# Editing a minibinder against a thioredoxin-related protein

The target is a thioredoxin-related protein from Cruoricaptor ignavus.

Target sequence: MQRSTFFIIQLIFFSVFTFKAQELNPVPQKVFADKAQAHQSKKTIILYFYTDWCSVCRIQKNVLKQSPELVEKLKEKAEFITMNAEAHKEAVTVMGKTYEYIPNGSSGLHELAYEFSAEQQVYPLWVFIDPSTGKWSRYEGLLKTEDLEYILKANP

Starting binder: QIFFFLNEVTPETLAELAKQLSPEELAEIKRIIDQTDVVDGKLDQAGRIAVQEAYLSIMRRKA

This is the structural model for those sequences.
């Protein structure tokens, strides 16, 4: 076995690990598994959707990585979930409703992302859900640190 | 307080905005809507983005 072969193998592994480490806060299998749990919680559900082709989503990820105190507040005050809308293939249950990945040829779209999208999908996509009422809103595009801090303050 | 972004332009959604905004702020939002193609009460993508950015800017300024 040659030293050059070893270096090539390491470069491949490093690239694979770097690509797979893009998801900031992975999707749990269940978010408030039933309505009784949702009614007990006062935590807003915050969904963040991105795709591999979305360049603005890279900017958004960097904003969050450079703001660790903000991310801790998001995780503390909300059920904060990030999802690659076209790559997450596992079913996810949110407040008793199950959403599945819908394949379309060599790609696809998760029903959770589809549920909250307008007819034209825009990423990044932010969704804010009050689990006690089921009312929700969305924001299409980049949210800066000060935007997210305001949103958290406005939704205690 | 429930954070709310405008998805449709209807008497109901405009009334909800009017509860949160001064007349001048509401006029700013209405001006943006007037410059947008609205079909069956729905903003196109550019209109939605412009309205949500203006709304967030307004709400942050007075927070």

All structures and outcomes here are computed predictions, unverified by experiment.

## N7D, E53D and M59Q

Should N7D, E53D and M59Q together be a priority?

Prediction: No, expected binding falls far below that of the parent sequence, the best design so far.

The binder's Asp7 gains a salt bridge to the target's Arg138, and Asp53 a hydrogen bond to its Tyr139. Gln59 rests against target Tyr150, as methionine does. These contacts don't explain the loss, and the edits are dropped.

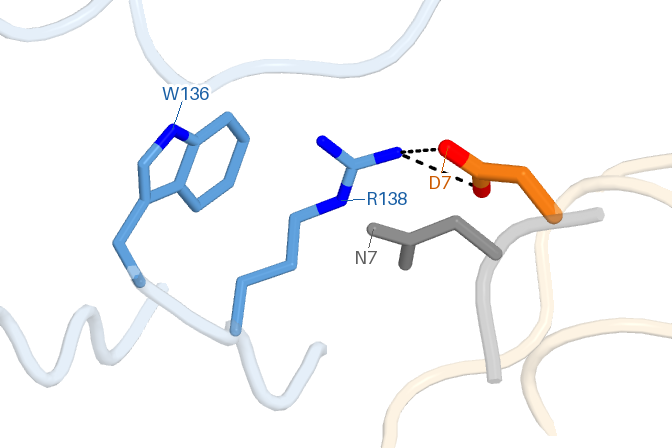
N7D near the target's Trp136 and Arg138, with the old side chain gray, the new one orange and target residues blue. Here and below, any dashes link polar atoms that lie close in one sampled model; the discussion ignores those that don't recur across predictions.

## F3I, V39S and E53D

Would you keep or drop the design with F3I, V39S and E53D?

Prediction: Keep it; modelled binding improves.

None of the new side chains holds a steady contact, and position 3 gives up the target's Ser137, Ile151 and Asn155. The binder shifts, however: its Glu28 forms a salt bridge with target Lys135, and its Lys30 hydrogen-bonds to the backbone of target Arg138. No single edit can take the credit, and all three enter the parent sequence.

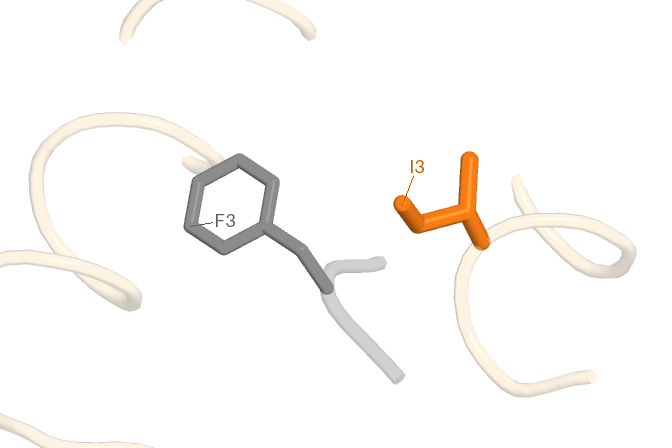
F3I, with the old binder overlaid on the new pose and no target residue near enough to draw.

## E28I, K30P and I49V

Do E28I, K30P and I49V make the binder bind better?

Prediction: No, it is expected to bind much worse.

The pose shifts, binder positions 28 and 30 lose their links to the target's Lys135, Arg138 and Tyr139, and the shorter Val49 only grazes its Glu140. Proline may also disrupt the binder's second helix. The parent sequence stands.

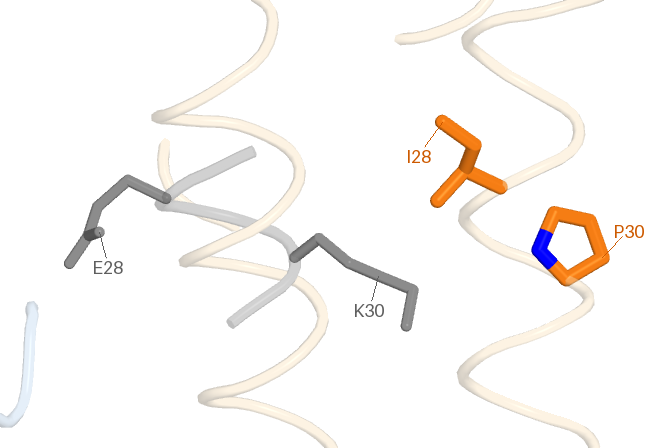
K30P and E28I, with the old binder overlaid on the new pose and no target residue near enough to draw.

## E28Y, Y55I and R60N

Do E28Y, Y55I and R60N tighten or loosen the modelled complex?

Prediction: They loosen it greatly, leaving no reliable placement.

In the parent sequence, Glu28 and Arg60 form salt bridges with the target's Lys135 and Asp147, while Tyr55 leans on its Tyr139. Removing two charges and an aromatic ring together plausibly costs too much. The edits are discarded.

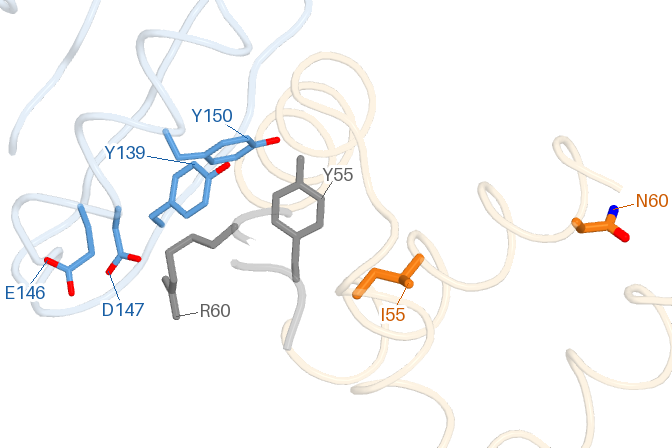
R60N and Y55I, overlaid on the parent's pose, near target Tyr139, Glu146, Asp147 and Tyr150.

## R48Y, L56R and M59Y

In which direction do R48Y, L56R and M59Y push binding?

Prediction: Steeply downward.

These third-helix positions normally provide a salt bridge to the target's Glu140 and nonpolar contact with its Tyr139, Tyr150 and Ile151. The edited binder lands elsewhere, on the target's Asp52, Trp53, Val56 and Val122, apparently no longer matching its original site. Nothing carries forward.

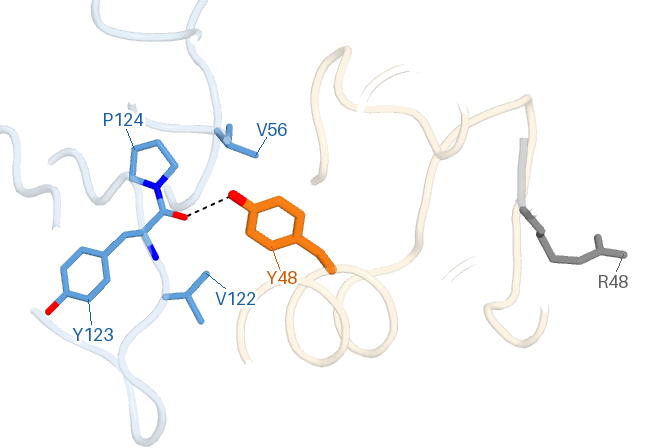
R48Y, with the old binder overlaid on the new pose, near target Val56, Val122, Tyr123 and Pro124.

## Q35E, Q45L and Q52M

How do Q35E, Q45L and Q52M rate as a modification?

Prediction: Very harmful, most likely.

The binder's Gln35 and Gln52 hydrogen-bond to the target backbone at Trp136 and Glu140, and Gln45 touches target Val122. Without them, the model finds no convincing arrangement. Losing the amide groups may be responsible, and the glutamines stay.

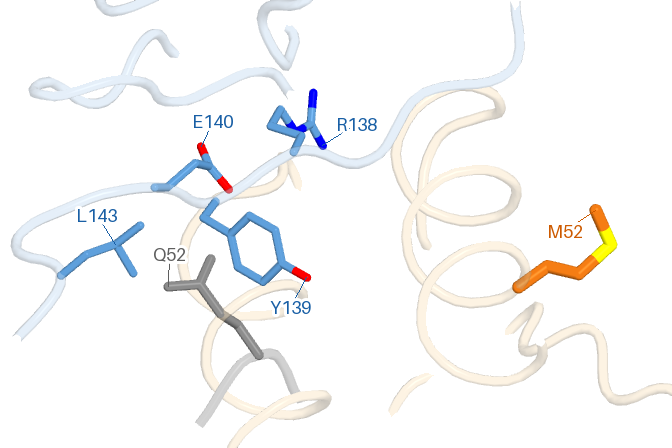
Q52M, overlaid on the parent's pose, near target Arg138, Tyr139, Glu140 and Leu143.

## D34N

Does D34N deserve priority?

Prediction: No, computed binding drops sharply.

Asp34, in the binder's second helix, lies against the target's Trp136 and Arg138 and hydrogen-bonds to the latter's backbone. Asparagine keeps no steady contact, and the pose shifts. Since the two are similar in shape, the negative charge beside Arg138 probably matters in this pose. Asp34 stays.

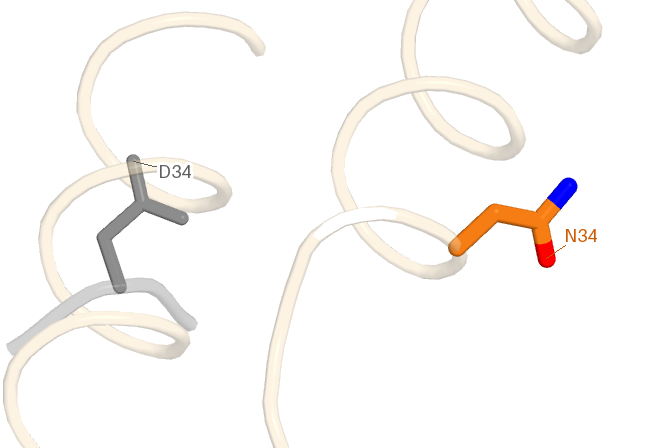
D34N, with the old binder overlaid on the new pose and no target residue near enough to draw.

## I2P

Is I2P one to keep or drop?

Prediction: Keep it; expected binding improves.

Ile2, in the binder's opening loop, has no steady partner, and proline only brushes the target's Ala154 and Asn155. But the pose shifts, bringing binder Ile3 onto target Tyr150, Ile151 and Ala154, while Glu28 and Lys30 lose their polar links. Proline restricts the backbone and may hold the loop in a useful shape. It joins the parent sequence.

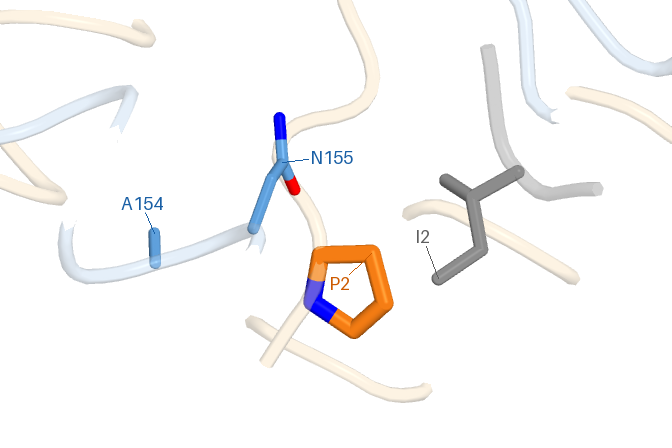
I2P, with the old binder overlaid on the new pose, near target Ala154 and Asn155.

## I3F

Does I3F help the binder hold the target?

Prediction: No, modelled binding is much weaker.

Binder Ile3 contacts the target's Tyr150, Ile151 and Ala154, with a backbone hydrogen bond to Asn155. Phenylalanine keeps only Ile151 and takes a backbone bond to target Ser137, while binder Phe5 loses its own. The ring seems to pull the loop out of register, so Ile3 stays.

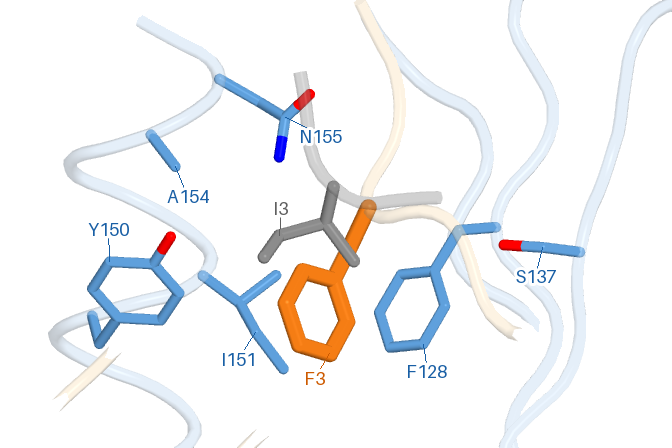
I3F among target Phe128, Ser137, Tyr150, Ile151, Ala154 and Asn155.

## I3Y

Does I3Y tighten or loosen the modelled complex?

Prediction: It loosens it considerably.

Tyrosine touches only the target's Asn155, giving up isoleucine's nonpolar contacts and backbone bond. Like phenylalanine, it seems to fit less well than a compact, branched side chain, and it is set aside.

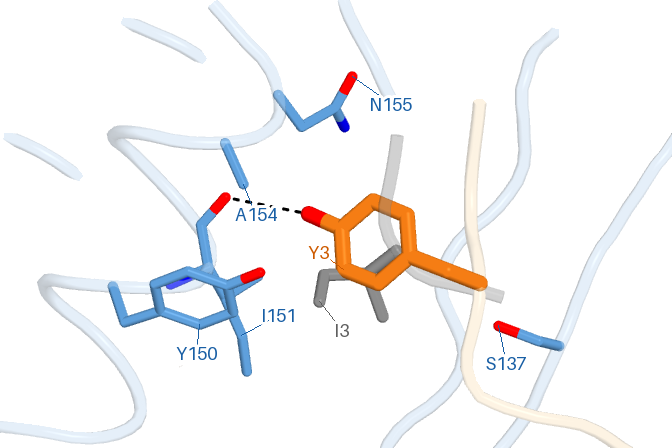
I3Y among target Ser137, Tyr150, Ile151, Ala154 and Asn155.

## P2A

Which way does P2A move binding?

Prediction: Far downward.

Alanine loses only proline's glancing contact with the target's Ala154 and Asn155. So large an effect suggests that proline works mainly by shaping the binder's loop. Pro2 remains.

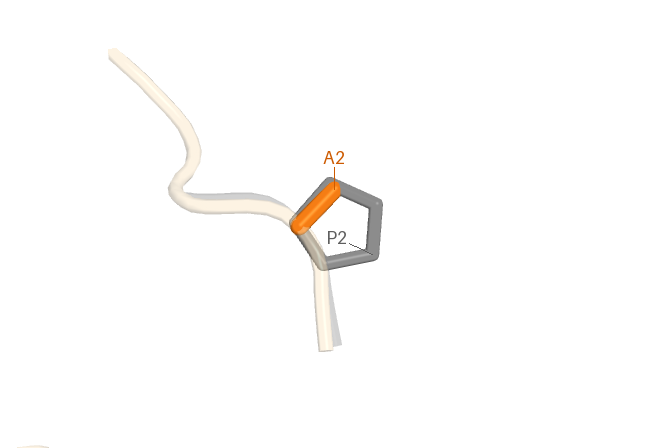
P2A, with the old binder overlaid on the new pose and no target residue near enough to draw.

## Q52Y

How would you rate Q52Y?

Prediction: Most likely very damaging.

Binder Gln52 lies against the target's Tyr139 and Glu140 and hydrogen-bonds to the Glu140 backbone. With tyrosine, no dependable pose emerges. Like methionine, it lacks the amide that probably secures this spot. Gln52 stays.

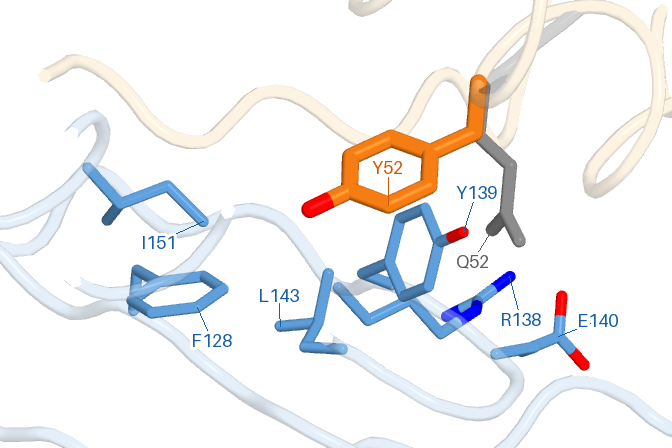
Q52Y, overlaid on the parent's pose, near target Phe128, Arg138, Tyr139, Glu140, Leu143 and Ile151.

## F4H

Should F4H be prioritized?

Prediction: Yes, computed binding rises.

Phe4, in the binder's opening loop, only skims the target's Ser137. Histidine settles against both Trp136 and Ser137, although binder Ile3 loses touch with target Ile151 and Ala154. A smaller, more polar ring may suit this strand better. His4 enters the parent sequence.

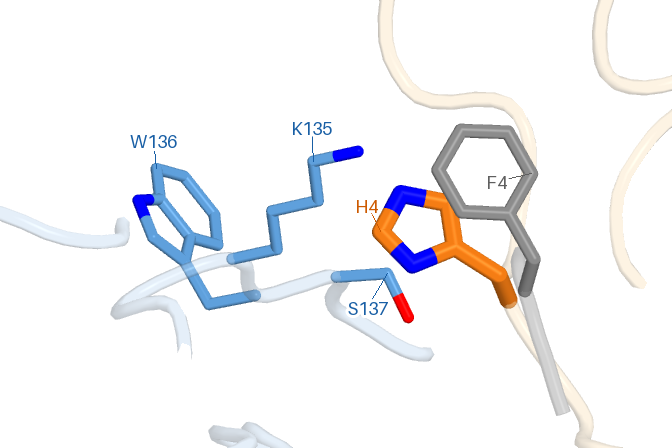
F4H beside target Lys135, Trp136 and Ser137.

## L56E

Would you keep or drop L56E?

Prediction: Drop it; expected binding suffers badly.

Binder Leu56 rests on the target's Asp147 and Tyr150. With glutamate, the model cannot place the binder with confidence. It probably both spoils a nonpolar fit and brings a negative charge too near Asp147.

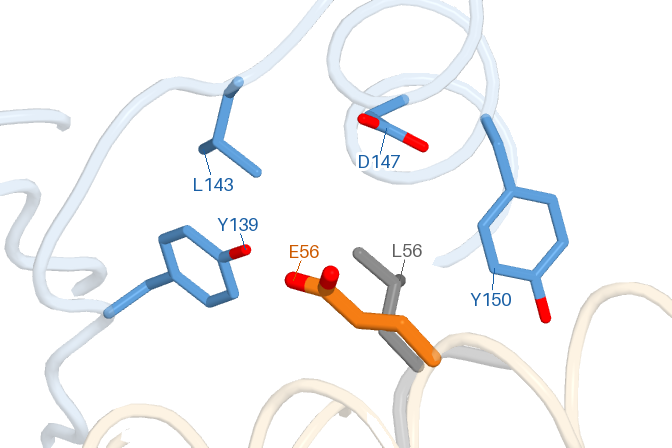
L56E, overlaid on the parent's pose, near target Tyr139, Leu143, Asp147 and Tyr150.

## P2R, I3K and D53L

Do P2R, I3K and D53L improve binding?

Prediction: No, it is expected to be far weaker.

The binder adopts a different pose, with Arg2 and Lys3 making no lasting contact. Leu53 touches the target's Phe128 and Tyr139 but lacks aspartate's hydrogen bond to Tyr139. The loop edits may be enough to explain the loss, so Leu53 cannot be judged alone. All three are dropped.

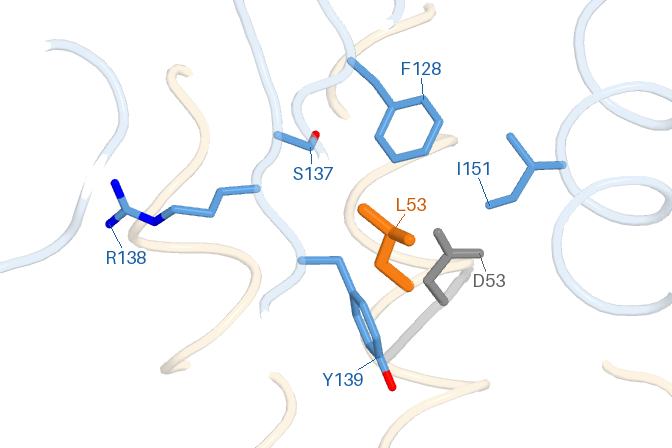
D53L, with the old binder overlaid on the new pose, near target Phe128, Ser137, Arg138, Tyr139 and Ile151.

## P2N, H4F and L56F

Do P2N, H4F and L56F tighten or loosen the modelled complex?

Prediction: They loosen it markedly.

Binder Phe56 adds a contact with the target's Ile151, but Phe4 lets go of its Trp136 and Ser137. Asn2 hardly reaches target Asn155, and binder Ile3 loses its backbone bond there. Removing Pro2 and His4, each favored alone, probably outweighs any added packing. The parent sequence is unchanged.

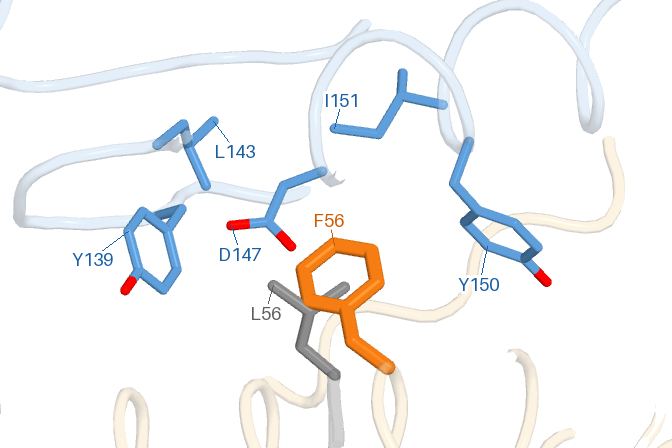
L56F among target Tyr139, Leu143, Asp147, Tyr150 and Ile151.

## R48Y

In which direction does R48Y alone push binding?

Prediction: Sharply downward.

Binder Arg48 touches the target's Ala118 and forms a salt bridge with its Glu140, despite the like charge of target Arg138 nearby. Tyrosine leaves the pose uncertain, suggesting that the bridge is worth more than the repulsion costs. Arg48 stays.

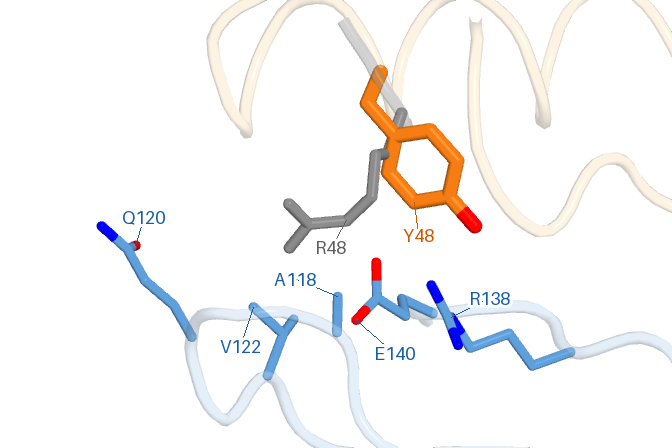
R48Y near target Ala118, Gln120, Val122, Arg138 and Glu140.

## Q52E

How does Q52E rate?

Prediction: Strongly harmful, most likely.

Glutamate matches glutamine's shape, yet yields no trustworthy pose. It cannot donate a hydrogen bond to the backbone of the target's Glu140, and it adds a like charge beside that residue. As with methionine and tyrosine, the missing amide is a likely cause. Gln52 is retained.

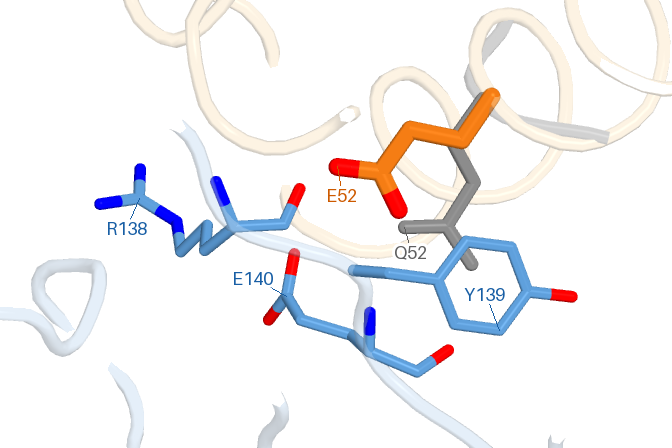
Q52E, overlaid on the parent's pose, near target Arg138, Tyr139 and Glu140.

## The resulting design

The best design carries I2P, F3I, F4H, V39S and E53D. It is predicted to bind far better than the starting binder, with a confidently modelled interface.

Final binder: QPIHFLNEVTPETLAELAKQLSPEELAEIKRIIDQTDVSDGKLDQAGRIAVQDAYLSIMRRKA

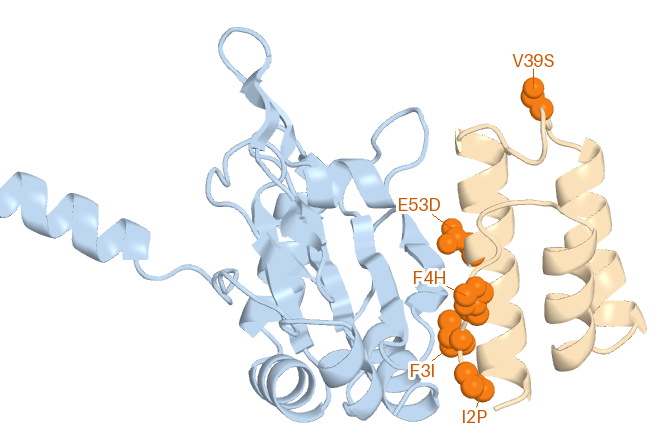
The final complex, with the target pale blue, the binder pale orange and side chains that differ from the start as orange spheres.

## What this target wants

The predictions favor a binder that grips with its opening loop and third helix. In the loop, they favor rigid proline at position 2, compact isoleucine at 3 against the target's Tyr150, and histidine at 4 against its Trp136 and Ser137. Binder Phe5 and Asn7 add backbone-mediated hydrogen bonds to the target's Ser137 and Arg138.

On the helix, they favor positively charged Arg48 and the amide of Gln52, both facing target Glu140, and nonpolar Leu56 against target Tyr150. The binder's Asp53 bonds to target Tyr139, Met59 rests on Tyr150 and Arg60 pairs with Asp147, though none of these three is tested alone.

The predictions argue against replacing the binder's Pro2, Arg48 or Gln52, against aromatic rings at position 3, and against a negative charge at 56. Neutralizing Asp34 is also disfavored, at least in the earlier pose where it touches the target.